The target is a DUF3617 domain-containing protein from Pseudomonadota: MKPRAMLILPIALPLATLAAAPPGPLILPGKWENRVEIIDVKMPGGPPGVAAAMRGRPTTVTSCITPQQAAMGPQAALNADKACRFLRYSAQGGRIASELVCTRPSGTMRMTSQGSYTPTSYAVTGTGVMTGKMRMTMTTKTTGRRIGGC

The starting design is a 70-residue minibinder: EETIDTQSKSGDEFGDIVAKAALKRVKKAFEKYDKENGDTEELRKRSKKLEELVLEGLKEFLRAILNLAD

The site is a sheet of target strands bordered by loops and helices. The binder's short strand pairs with target T60, its first helix runs from target V61 toward P47, and its second helix covers target M109, M111 and M138. All structures here are computed rather than measured, so read every effect on binding as a prediction.

Does the V18L/A21E variant bind more tightly or more loosely than the starting design?

Prediction: Neither; it binds about as well. In the first helix, L18 keeps target V36 and V61 and adds T59, which position 21 releases on becoming glutamate. The pose shifts, and gain and loss may cancel. The start remains the working design.

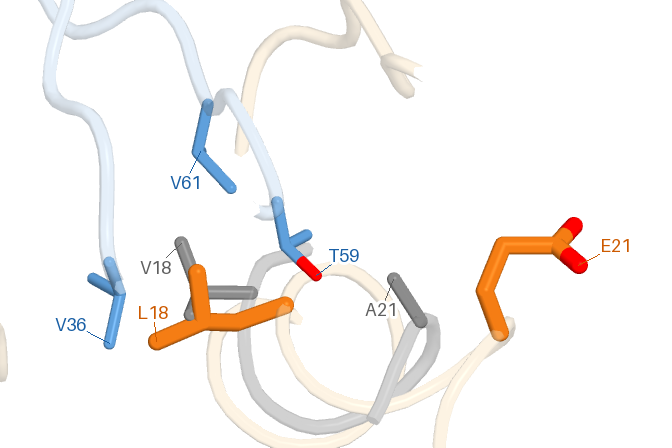
V18L/A21E beside target V36, T59 and V61, with old side chains gray, new ones orange and target residues blue. Here and below, any dashes link polar atoms that lie close in one sampled model; the text goes by what most predictions agree on, which may be fewer bonds.

Suppose someone swaps in V18N/F30L. Is that an upgrade for binding?

Prediction: No, a downgrade. In the working design, V18 rests on target V36 and V61, and F30 on target P47 and V50. The variant cannot be placed reliably and is dropped. A polar asparagine between valines is a plausible cause, though neither mutation is tested alone.

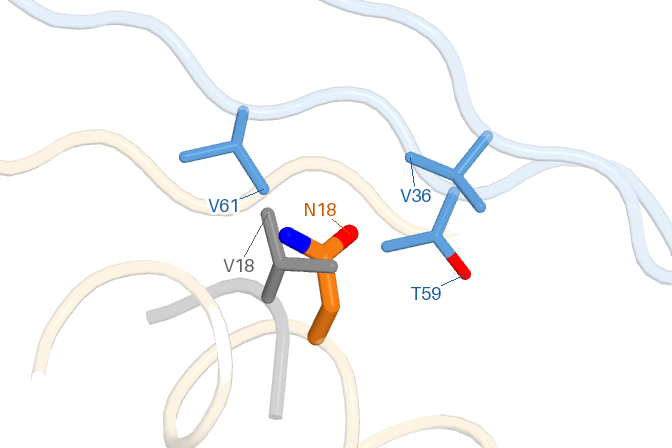
V18N beside target V36, T59 and V61.

Would ordering Q7Y/S8Q give me a better binder than I have now?

Prediction: No, an equivalent binder. In the loop after the binder's strand, Y7 keeps target C64 and adds T62. Q8 trades contact with target S63 for a backbone hydrogen bond to T62. Neither mutation is kept.

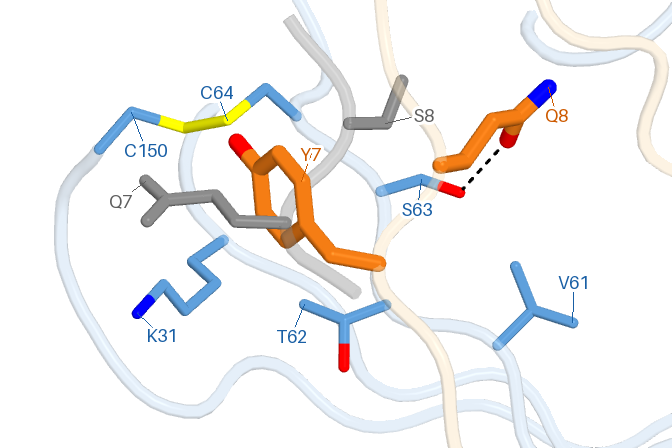
Q7Y/S8Q beside target T62, S63 and C64.

In terms of binding, is F61Y/D70Q an improvement or a regression?

Prediction: A large improvement, and the new working design. In the second helix, F61 lies among target methionines and over G128. Tyrosine keeps much of that packing and adds hydrogen bonds to target T140 and the G126 backbone, suggesting that its hydroxyl finds polar partners in a greasy pocket. Terminal Q70 only grazes the target, though its share cannot be separated.

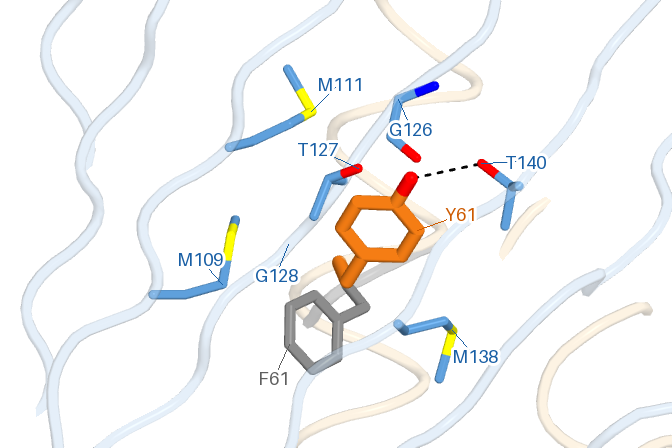
F61Y among target M111, G126, G128, M138 and T140.

Does K9L/A64S bind more tightly or more loosely than the working design?

Prediction: More loosely, so it is set aside. Loop residue L9 gains a backbone hydrogen bond to target Q69, and S64 meets target M111 as alanine does. Elsewhere, binder L50, Y61 and L66 lose target P47, M130 and V36 respectively. The contacts at the mutated positions do not explain the decline.

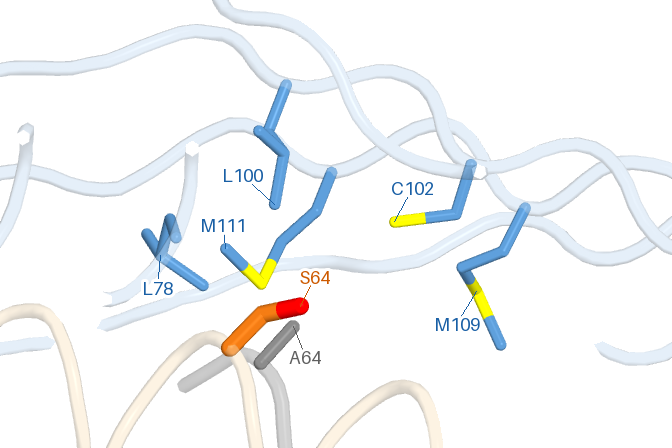
A64S near target L100, M109 and M111.

Suppose someone swaps in E2D/Y33R. Would that be an upgrade?

Prediction: No, a steep downgrade, and it is dropped. Position 2 contributes little contact with either side chain here. In the first helix, Y33 lies against target P47 and P48, while arginine keeps only P47, and binder R25 loses its hold on target A53 and R55. Aromatic rings stack well on prolines, so losing the ring may be part of the cost.

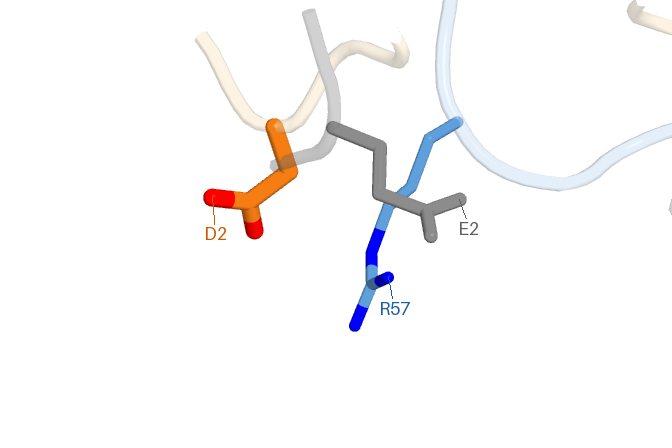
E2D beside target R57.

Would ordering T3V/E56D give me a better binder?

Prediction: No, an equivalent one, and the working design stands. Strand position 3 only brushes target T60 either way. The shorter D56 loses the second helix's hydrogen bond to target S106, which is either dispensable or offset by new bonds from binder E1 and E2 to target T60.

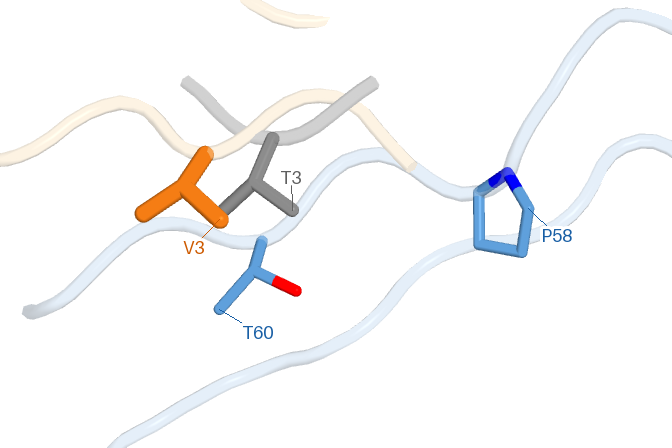
T3V beside target P58 and T60.

For binding, is Y61R/L68N an improvement or a regression?

Prediction: A severe regression, with no dependable pose, and it is discarded. Arginine would bring a charge into the tyrosine's methionine-lined pocket, and asparagine would replace a leucine nestled against target L78, Y89 and I96. Either mismatch could be responsible.

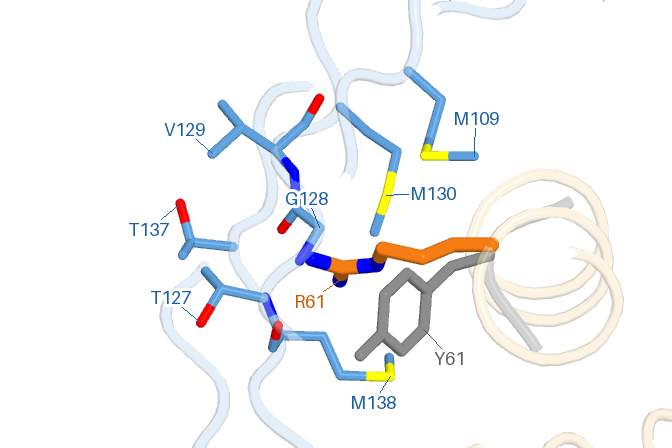
Y61R laid onto the earlier design's pose, near target M109, G128, M130 and M138.

Does F30L/V54I bind more tightly or more loosely?

Prediction: More tightly, and both mutations carry forward. L30 keeps target P47 and V50, while I54, in the second helix, keeps target M43, M54 and M134. Binder V26 gains target V50, and binder L58 loses target M54. Isoleucine may fill the space among the flexible methionines better, but the contacts do not settle which mutation helps. The earlier V18N/F30L result now points more toward the asparagine.

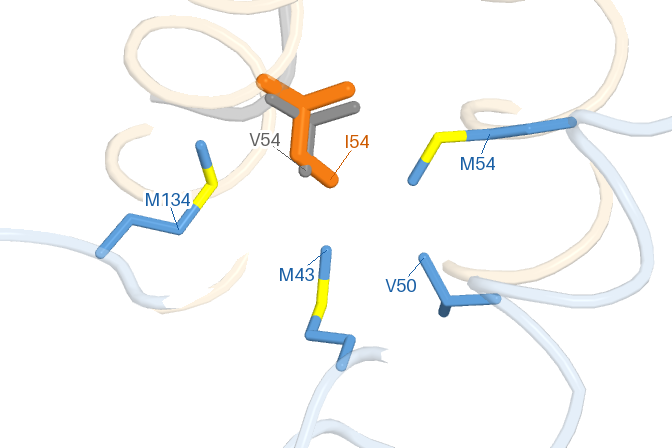
V54I among target M43, V50, M54 and M134.

Suppose someone swaps in F14V/A69V. Is that an upgrade?

Prediction: Yes, an upgrade, and it becomes the working design. In the first helix, V14 keeps target N34 and V61 but gives up V36. In the second, V69 meets target Y122 as alanine does. Binder I65 gains target T142 and binder Q70 gains target I65, so the binder's far end may be seated better.

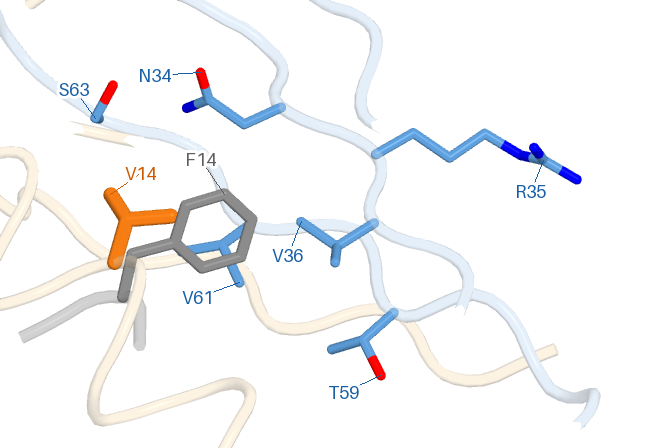
F14V beside target N34, V36 and V61.

Would ordering S8A/A22V give me a better binder than I have now?

Prediction: Yes, a better binder, and both mutations stay. A8 forms backbone hydrogen bonds with target T62 and C64 and lies against S63. In the first helix, V22 reaches target I38 and M54, where alanine hardly reaches I38. Binder E2 also gains a salt bridge to target R57. Longer backbone pairing and fuller hydrophobic packing may both contribute.

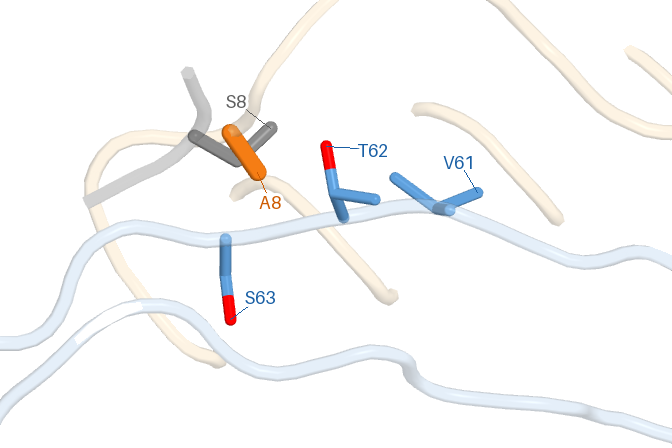
S8A beside target V61, T62 and S63.

Is T6I/E60I an improvement or a regression over the working design?

Prediction: Neither; it performs on par and is not kept. Loop position 6 stays at the fringe. In the second helix, I60 still touches target C102, R104 and M109. It gives up glutamate's salt bridge to target R104 but also escapes the like charge of target D81, perhaps an even trade.

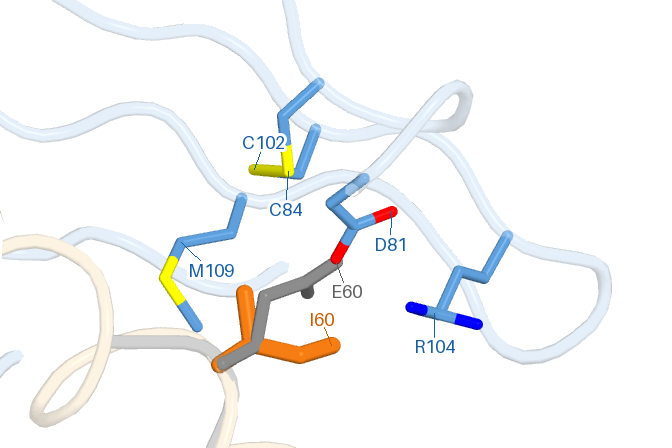
E60I among target D81, C102, R104 and M109.

Does Y61L/L68W bind more tightly or more loosely?

Prediction: More loosely, so the working design holds. L61 still meets the target methionines but cannot make tyrosine's hydrogen bonds to target G126 and T140. W68 keeps target I96 and reaches V124, but loses F86 and Y89. Hydrophobicity alone seems insufficient at one or both positions.

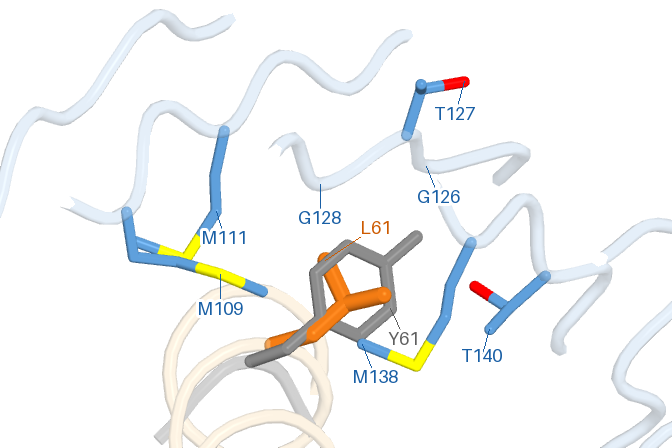
Y61L among target M111, G126, M138 and T140.

Suppose someone swaps in E1M/A64S. Would that be an upgrade?

Prediction: No, more of a wash, and it is not adopted. M1 leans on target R35, replacing a salt bridge there and a hydrogen bond to target T60. S64 again keeps target M111. Its tolerance here hints that K9L is the costlier half of K9L/A64S, although the backgrounds differ.

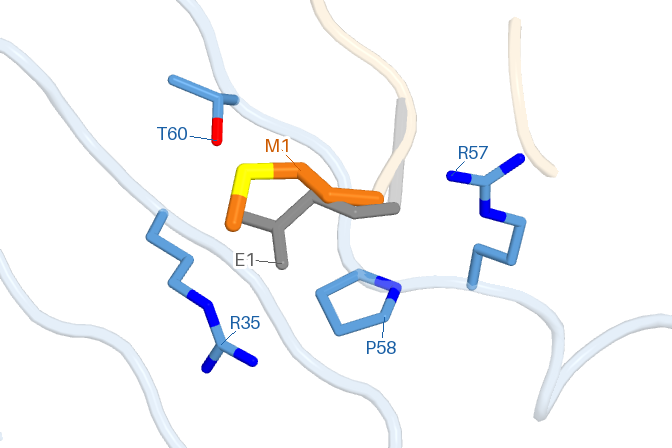
E1M beside target R35, P58 and T60.

Would ordering R25K/Q70Y give me a better binder?

Prediction: No, an equivalent binder, so nothing changes. Y70 settles against target I27, I65 and Y122 and hydrogen bonds to N34 and S63. In the first helix, however, K25 loses arginine's hydrogen bonds to the backbone of target A53 and M54. A gain may be masking a loss.

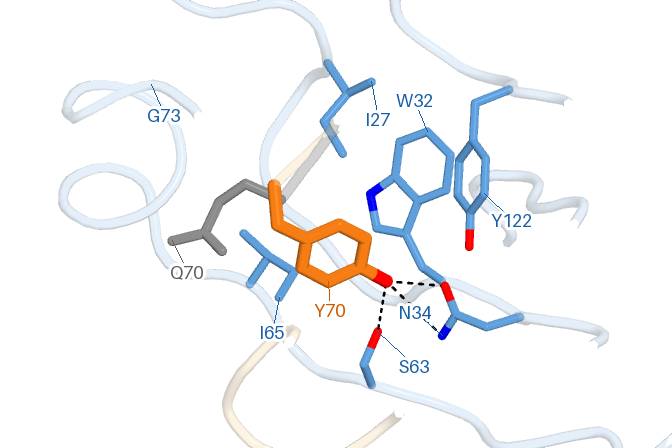
Q70Y among target I27, N34, S63, I65 and Y122.

In terms of binding, is A8Q/E56W an improvement or a regression?

Prediction: A regression, and it is dropped. Q8 loses the backbone pairing with target T62 and C64, and binder I4 loses target T59 and V61. W56 exchanges a hydrogen bond to target S106 for broad contact that includes target R104, M130 and M134. The loosened strand plausibly outweighs that added surface.

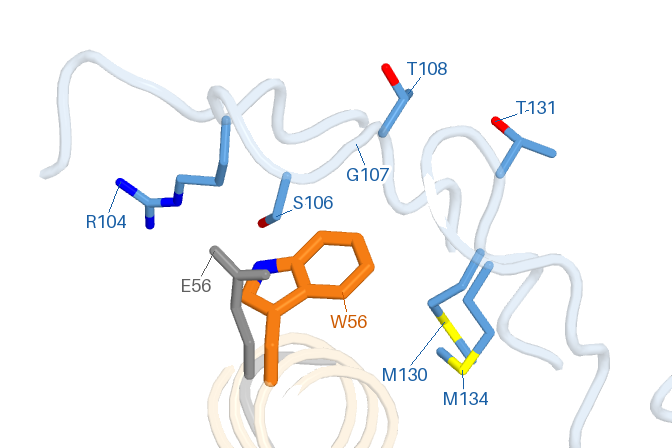
E56W near target R104, S106, M130 and M134.

The best design overall carries S8A/F14V/A22V/F30L/V54I/F61Y/A69V/D70Q, has a confidently modeled interface, and is predicted to bind far better than the start: EETIDTQAKSGDEVGDIVAKAVLKRVKKALEKYDKENGDTEELRKRSKKLEELILEGLKEYLRAILNLVQ

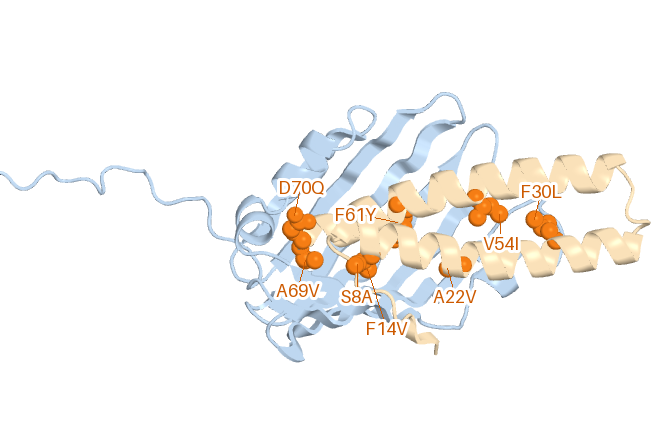
The final complex, with the target pale blue, the binder pale orange and side chains that differ from the start as orange spheres.

Against this target, the predictions favor a tyrosine at binder position 61, with its ring among the target methionines and its hydroxyl within reach of target G126 and T140. Along the same helix they favor aliphatic side chains: I54 against target M43, M54 and M134, I65 against target M111, L68 against target F86, Y89 and I96, and V69 against target Y122.

In the first helix, they favor valines at 14, 18 and 22, leucine at 30, and an aromatic ring at 33 over target P47 and P48. The binder's strand and loop do best when paired by their backbone along target P58 to C64, with a small alanine at binder position 8.

Because the mutations come in pairs, these individual preferences remain inferences. With that caution, the predictions argue against charged or strongly polar replacements at 18, 33, 61 and 68, against giving up the hydroxyl at 61, and against added bulk at 8 or 68.